# Side-chain replacements in a minibinder against a gammaproteobacterial structural protein

The starting design is a helical minibinder of 91 residues, modelled against a structural protein from Gammaproteobacteria, or possibly one domain of it. All structures and binding changes described here come from computation, not from laboratory measurement.

Target: MTADSPRGIRNSNPGNIEYQAANKWQGQIGSDGRFSIFDSPVNGIRAMAKLINNYRDTYGINTIYGVITRWAPVGENNTKAYIASVSRYMGIDPLADIGDKLDLLIAAIISHENGQQPYSQNLIDAAIQAK

Starting design: DDVAPEPPPARIRRRIRALAASDDPADRALAERVEAFRRMRGRLAGFMSMRLVELADRLDEPDLEREKSRVERVLERVDEVIEEILRRRAD

The two are predicted to dock like this:
């Protein structure tokens, strides 16, 4: 990978999770001024999984529409295009229950955020299963 | 020092899990019924999010914030109904 890799890939934060001093993510080593920097992609993807699982478990959010409007809020982003991109990648209706497709959702977000999805299925699975 | 109360969806999920683990078949049946409502609540939240996305190009920020608050109130009322069902276990 060259030095010109997308910001999220360089930061090992492929979901482009914003840095917040109150959040102490496993493997977080700093920020680039806006976004968290992780020591490895497995920890950056782990943070994505923890956030999305929290949306479901704490706030009852279980659809592409629900997740993406939290991930990329209206007014700050082209949320409509983001939802369409994720729905197309996953092959599911954006109002359908995501169900057991967290790995595919994560891959879809990474693809949209970075213009590429370079991580193996094994790495994504390991990040989801990490405690 | 104030700790924010657990949000209703998290409280509901926790209660469903407790009922599902119960030795009482009536508790397990209630858990299944309420779980179905919780899933429907999730789809409603998704639909309301779709509505907000569609409105975002047309509303200024104060109007969009009013719509977000309206969505939250609708979801709160659904959560109140679900919690009422959970309270009626003796009936």

The binder's first helix and the loop before it lie against one target helix. Binder Pro7 and Ala10 rest on target Thr58, Pro9 rests on target Tyr59, and Arg13 forms a salt bridge with target Asp57. From the binder's second helix, Arg41 hydrogen-bonds to the backbone of target Tyr59, while Ser49, Met50, Val53 and Ala56 cover a patch formed by target Tyr65, Val74, Lys80 and Leu95. The binder's own Asp57 pairs with target Lys80.

Each mutant is made from the running best, initially the starting design, and compared with it. All replacements are in the binder.

## 1. Ala10Val/Val53Ala

Ala10, in the first helix, touches target Thr58, and Val53, in the second, sits against target Tyr65, Val74 and Lys80. Relative to the running best, this mutant greatly reduces predicted binding.

No reliable pose emerges, and the pair is discarded. Alanine may leave a gap at position 53, and β-branched valine may suit the first helix poorly, but the two effects cannot be separated.

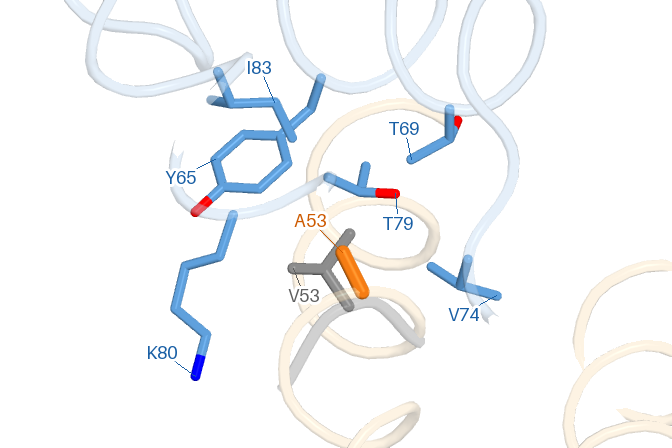
Val53Ala overlaid on the earlier pose near target Tyr65, Val74 and Lys80, with the old side chain gray, the new one orange and target residues blue. Throughout, dashed lines are the polar contacts of just the one model drawn; some don't hold up in repeat predictions, and the text doesn't count them.

## 2. Arg41His

Arg41 reaches from the second helix to hydrogen-bond with the backbone of target Tyr59. With histidine in its place, predicted binding goes down sharply.

The complex cannot be modelled with confidence, and arginine stays. Histidine is shorter and mostly uncharged, so it plausibly cannot stand in for a long, flexible hydrogen-bond donor.

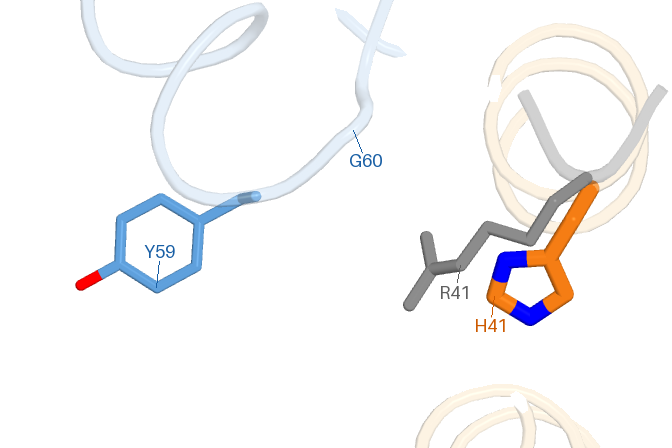
Arg41His overlaid on the earlier pose, beside target Tyr59 and Gly60.

## 3. Ala10Asp

The methyl group of Ala10 lies on target Thr58. The model estimates that Ala10Asp diminishes binding.

The mutant has no dependable pose and is set aside. Aspartate holds its charge close to the backbone, offers little nonpolar surface and is a poor helix former, any of which might count against it.

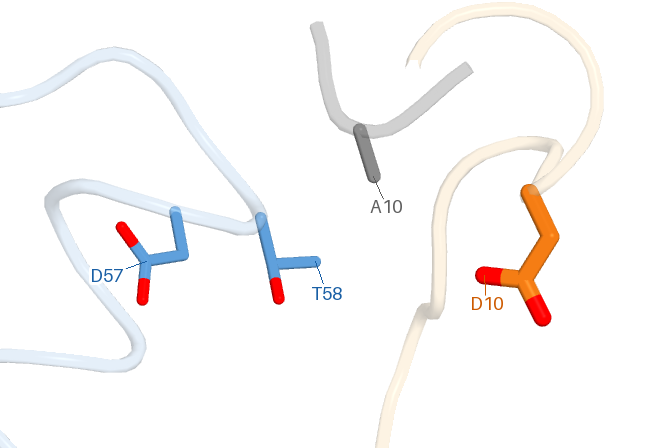
Ala10Asp overlaid on the earlier pose, beside target Asp57 and Thr58.

## 4. Pro7Tyr

Pro7, in the loop leading into the first helix, also contacts target Thr58. The computed effect of Pro7Tyr on binding to the target is unfavorable.

Again the placement is uncertain, so proline is kept. Losing its rigid ring could loosen the loop, or tyrosine could be too bulky here.

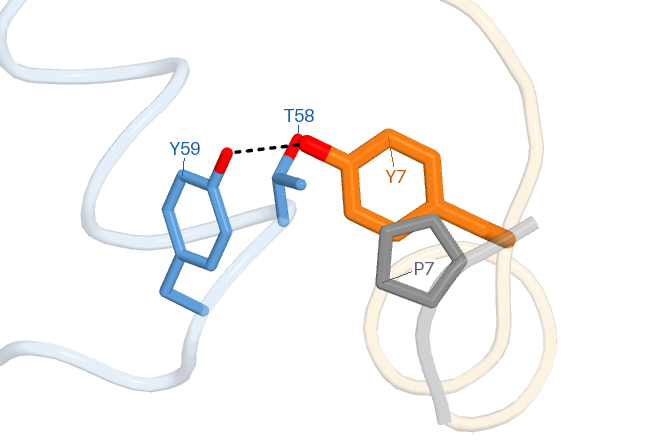
Pro7Tyr, with target Thr58 and Tyr59.

## 5. Arg13His

Arg13, in the first helix, lies against target Asp57 and forms a salt bridge with it, but also sits near the like charge of target Arg56. The verdict on predicted binding for Arg13His is that it holds steady.

His13 hydrogen-bonds to the backbone of target Asp57 and rests on that residue and Thr58. These contacts, with relief of the repulsion, may offset the lost salt bridge. The running best is unchanged.

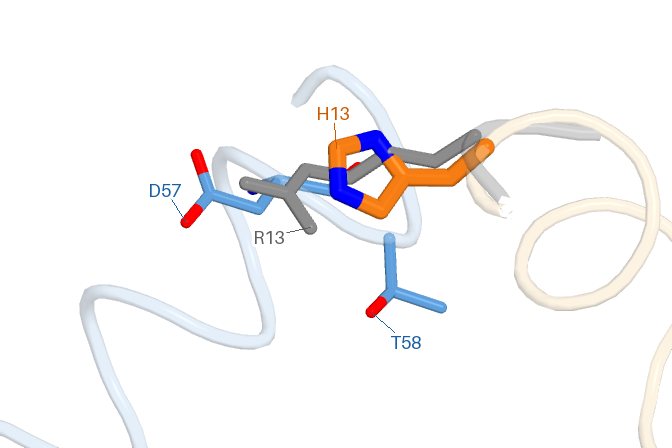
Arg13His, with the old binder overlaid on the new pose, near target Asp57 and Thr58.

## 6. Ala45Glu

Ala45, in the second helix, makes no consistent contact with the target. Relative to the running best, Ala45Glu improves predicted binding.

Glu45 lies along target Ile61 and forms a salt bridge with target Arg70. Glutamate seems well matched to this spot, with methylene groups for the isoleucine and a carboxylate for the arginine. Elsewhere, binder Arg13 gains a hydrogen bond to target Thr58 and moves clear of target Arg56, binder Arg38 bonds to the backbone of target Arg56 and Asp57, and binder Pro7 leaves target Thr58. This mutant becomes the running best.

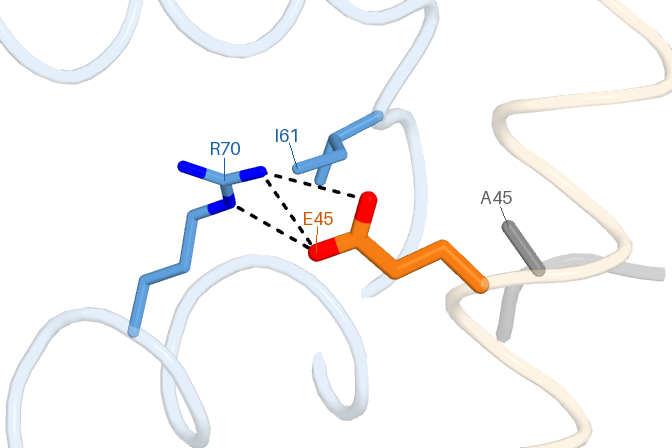
Ala45Glu, with target Ile61 and Arg70.

## 7. Pro5Gly/Ala10Glu

Pro5, in the leading loop, has no lasting target contact, and Ala10 now only grazes target Thr58. With the two replacements together, predicted binding goes up substantially.

Glu10 settles against target Thr58, Gly5 stays out of contact, and binder Arg38 loses its bond to the backbone of target Arg56. Since aspartate fared poorly at position 10, glutamate's reach and helix preference are likelier explanations than charge alone. A more flexible loop may also contribute, and neither replacement can be credited separately. Both are carried into the running best.

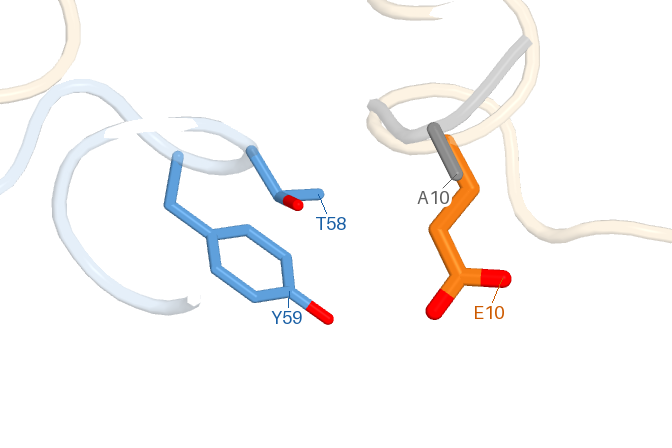
Ala10Glu, with target Thr58 and Tyr59.

## 8. Arg13Asn/Leu64Lys

Arg13 now hydrogen-bonds to target Asn54 and Thr58 and keeps its salt bridge with target Asp57, while Leu64, in the third helix, touches target Val74. By the model's estimate, this pair diminishes binding.

Asn13 holds on to target Thr58 only, and Lys64 still meets target Val74. New contacts from binder Arg38, Arg41 and Val53 evidently do not compensate. Histidine was tolerated at position 13 without a salt bridge, so the cost may lie in losing target Asp57 altogether, or in placing a charge beside a valine. Neither replacement is kept.

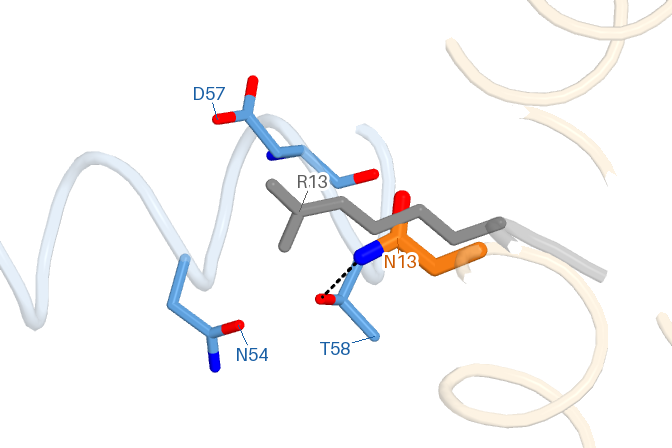
Arg13Asn, with target Asn54, Asp57 and Thr58.

## 9. Lys68Gln

Lys68, in the third helix, lies against target Val74 and hydrogen-bonds to its backbone. Lys68Gln has essentially no computed effect on binding to the target.

Gln68 keeps the packing but not the hydrogen bond, which suggests that this bond contributes little. The running best retains lysine.

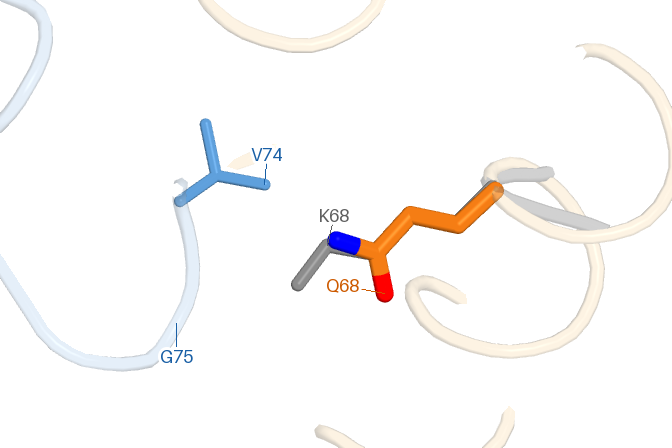
Lys68Gln, with target Val74 and Gly75.

## 10. Glu10Pro/Asp57Asn

Glu10 rests on target Thr58, and binder Asp57, in the second helix, forms a salt bridge with target Lys80. The verdict on predicted binding is that it worsens markedly.

Pro10 contacts target Asp57 and Thr58, while binder Asn57 only brushes target Lys80. Binder Arg38 and Arg41 gain bonds to the target backbone, but Pro9 loses target Tyr59 and Arg13 loses target Thr58. A second consecutive proline may distort the start of the first helix, although the salt bridge is lost at the same time. The pair is dropped.

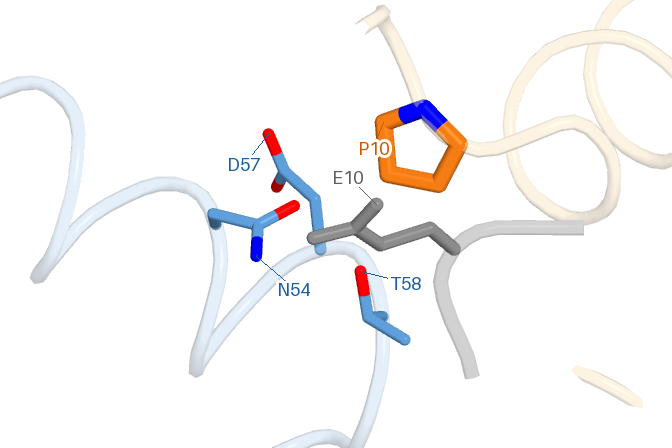
Glu10Pro, with the old binder overlaid on the new pose, near target Asn54, Asp57 and Thr58.

## 11. Glu45Lys

Glu45 lies on target Ile61 and pairs with target Arg70. Compared with the running best, the lysine variant greatly reduces predicted binding.

No trustworthy pose is found, and glutamate stays. Lysine would bring a positive charge toward target Arg70, which already has binder Arg41 nearby. The order of glutamate, then alanine, then lysine points to a preference for negative charge here.

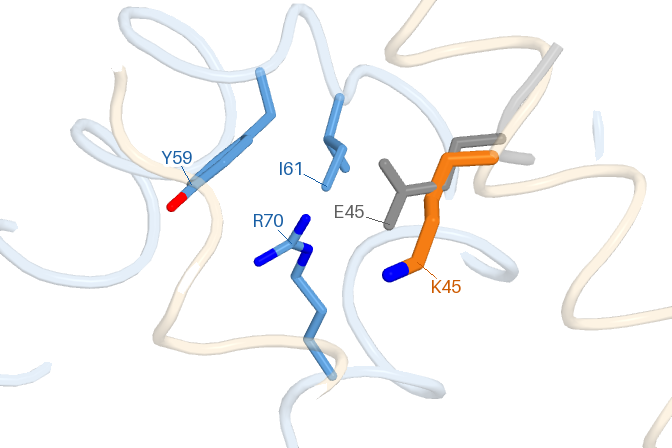
Glu45Lys overlaid on the earlier pose, near target Tyr59, Ile61 and Arg70.

## 12. Ser49His

Ser49, in the second helix, fits against target Tyr65 and Thr69. With Ser49His, predicted binding falls steeply.

His49 keeps target Thr69 but loses Tyr65. The helix probably passes too close to the target here to accommodate a ring, and serine is retained.

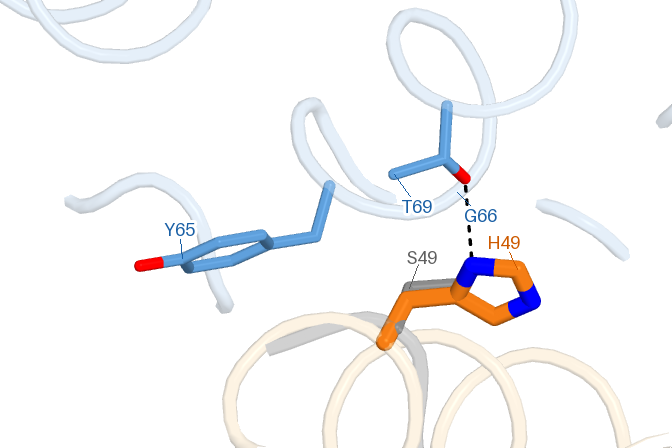
Ser49His, with target Tyr65, Gly66 and Thr69.

## 13. Arg43His/Gly46Glu

Both positions are in the second helix and touch the target only lightly, Arg43 at Gly60, Asn62, Leu95 and Asp97, and Gly46 at Thr63, Tyr65, Gly66 and Leu95. The model estimates that the double replacement weakens binding.

His43 makes no consistent contact. Glu46 lies against target Ile61 and Thr63, hydrogen-bonding to the Thr63 side chain and the backbone of Asn62 and Thr63. Binder Ala56 gains contact with target Val74, but Ser49 leaves target Tyr65 and Arg13 loses its salt bridge. A side chain inserted at the glycine may displace the helix, although His43 could share responsibility. The mutant is not carried forward.

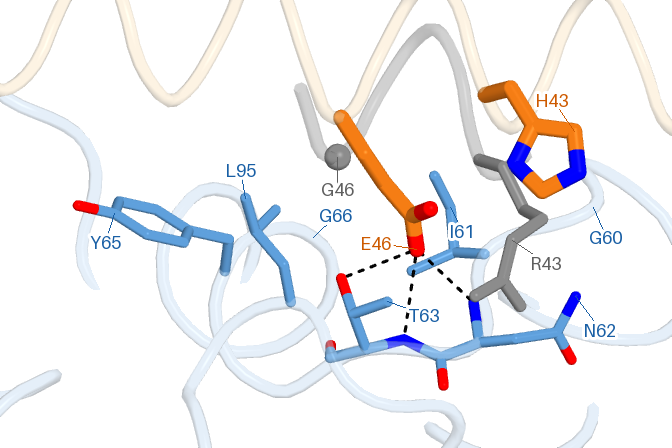
Gly46Glu and Arg43His, with the target loop from Gly60 to Thr63 and target Tyr65, Gly66 and Leu95.

## 14. Pro9Tyr/Met50Phe

Pro9, in the first helix, contacts target Thr58 and Tyr59, and Met50, in the second, contacts target Tyr65 and Leu95. The computed effect of this pair on binding is strongly unfavorable.

Both aromatic residues keep the partners of those they replace, so the contacts do not explain the decline. The running best is unchanged.

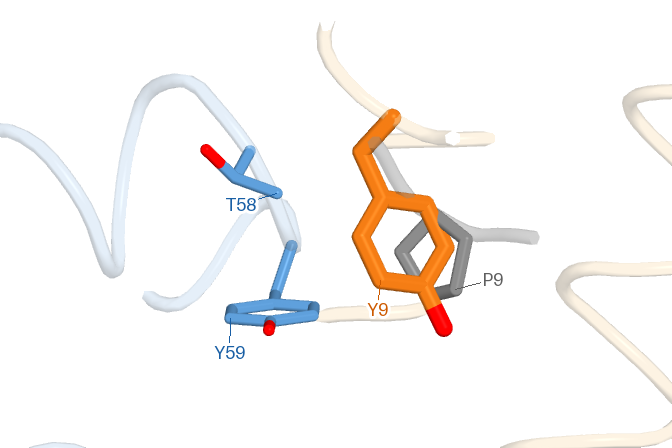
Pro9Tyr, with target Thr58 and Tyr59.

## 15. Glu10Arg/Arg39Leu

Glu10 sits on target Thr58, and Arg39, in the second helix, skims target Gly60 and Asn62. For this mutant, the predicted verdict is weaker binding.

Arg10 only grazes target Asn54 and Thr58, and Leu39 only grazes Gly60. Binder Arg38 regains its bond to the backbone of target Arg56, but Arg13 loses its bond to target Asn54 and its packing on Thr58. Arginines on adjacent helical turns may disturb each other, though a cost from Leu39 cannot be excluded. Both replacements are discarded.

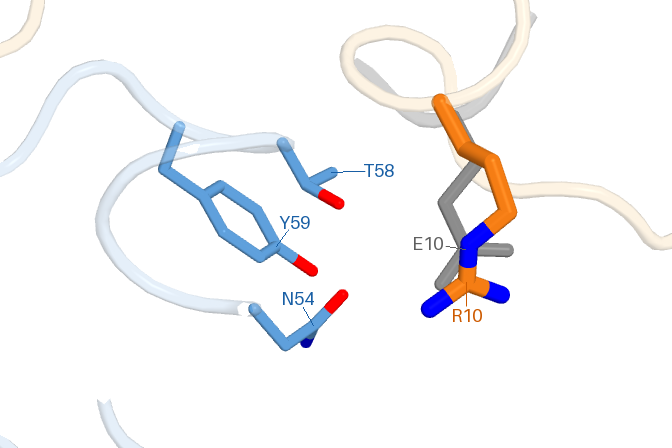
Glu10Arg, with target Asn54, Thr58 and Tyr59.

## 16. Arg38Leu/Val53Ile

In the second helix, Arg38 hydrogen-bonds to the backbone of target Asp57, and Val53 lies against target Tyr65 and Lys80. Relative to the running best, this variant reduces predicted binding by a large margin.

The binder shifts on the target. Leu38 meets target Thr58 and Tyr59, Ile53 adds target Val74 and Thr79, and binder Arg39 and Glu45 find new contacts. However, binder Glu45, Ser49 and Met50 lose target Ile61, Tyr65 and Leu95, respectively. The lost hydrogen bond or the added bulk could each unseat the helix, and neither replacement is kept.

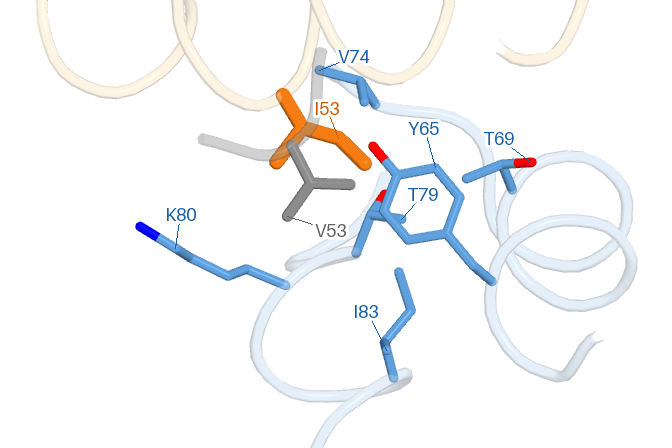
Val53Ile, with target Tyr65, Val74, Thr79 and Lys80.

## 17. Glu10His/Val53Ala

Glu10 contacts target Thr58, and Val53 contacts target Tyr65 and Lys80. With these two replacements, predicted binding goes down.

His10 maintains the contact with target Thr58. Ala53 only brushes target Val74 and Lys80, and both it and binder Ser49 lose target Tyr65. That loss suggests alanine underfills the site, although histidine may also play a part. The pair is set aside.

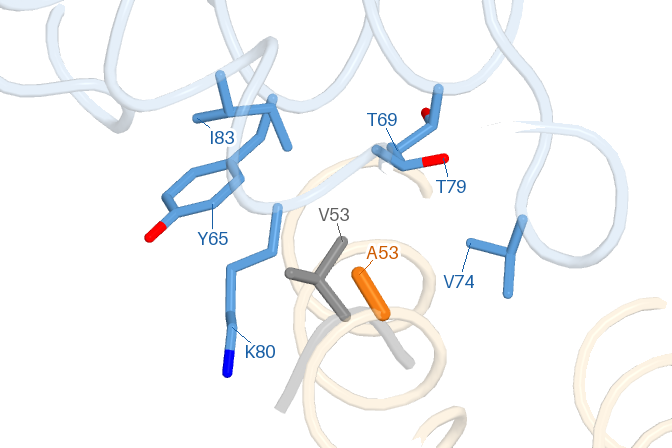
Val53Ala, with target Tyr65, Val74 and Lys80.

## 18. Glu10His/Asp57Asn

Glu10 lies on target Thr58, and binder Asp57 pairs with target Lys80. The model estimates that this combination leaves binding about the same.

His10 again rests on target Thr58, while binder Asn57 has no stable contact. Unless the two effects cancel, histidine is acceptable and the salt bridge is dispensable. This comparison implicates Pro10 in mutant 10 and Ala53 in mutant 17. The running best stands.

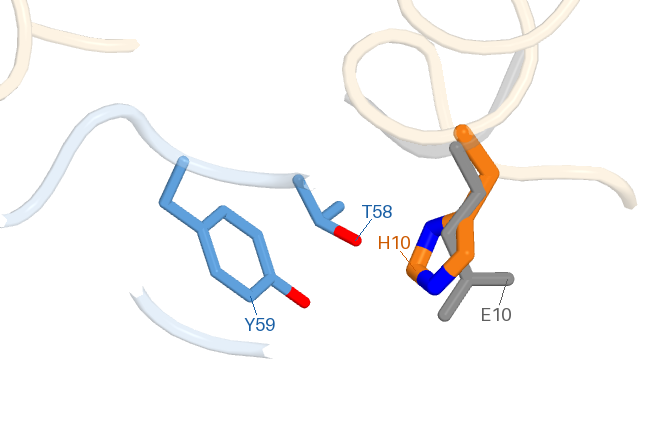
Glu10His, with target Thr58 and Tyr59.

## Final design and target preferences

The best design overall is mutant 7, which carries Pro5Gly/Ala10Glu/Ala45Glu. Its interface is modelled with confidence, and its predicted binding is far better than that of the starting design.

Final design: DDVAGEPPPERIRRRIRALAASDDPADRALAERVEAFRRMRGRLEGFMSMRLVELADRLDEPDLEREKSRVERVLERVDEVIEEILRRRAD

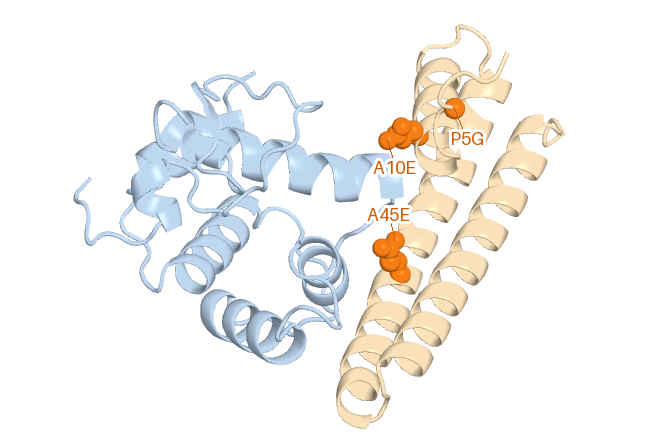
The final complex, with the target pale blue, the binder pale orange and the side chains that differ from the start as orange spheres.

The predictions most clearly favor glutamate at binder position 45, where it can cover target Ile61 and pair with target Arg70. At target Asn54 to Tyr59, they favor glutamate or perhaps histidine at binder position 10, resting on Thr58, and a hydrogen-bond donor at position 13 that also reaches target Asp57. Binder Pro9 and Arg38 complete this contact. Arginine is preferred to histidine at binder position 41, although its original hydrogen bond is absent from the final model.

Around target Tyr65, the predictions favor a close fit from a small residue at binder position 49, with valine at 53, methionine at 50 and probably glycine at 46. The third helix covers target Val74 through Leu64 and Lys68. The hydrogen bond from binder Lys68 and the salt bridge to target Lys80 appear to matter less.

The changes to avoid, according to the models, are a positive charge at binder position 45, aspartate or proline at 10, tyrosine at 7, and any change in size that pulls the second helix off target Tyr65, even when it creates new contacts elsewhere.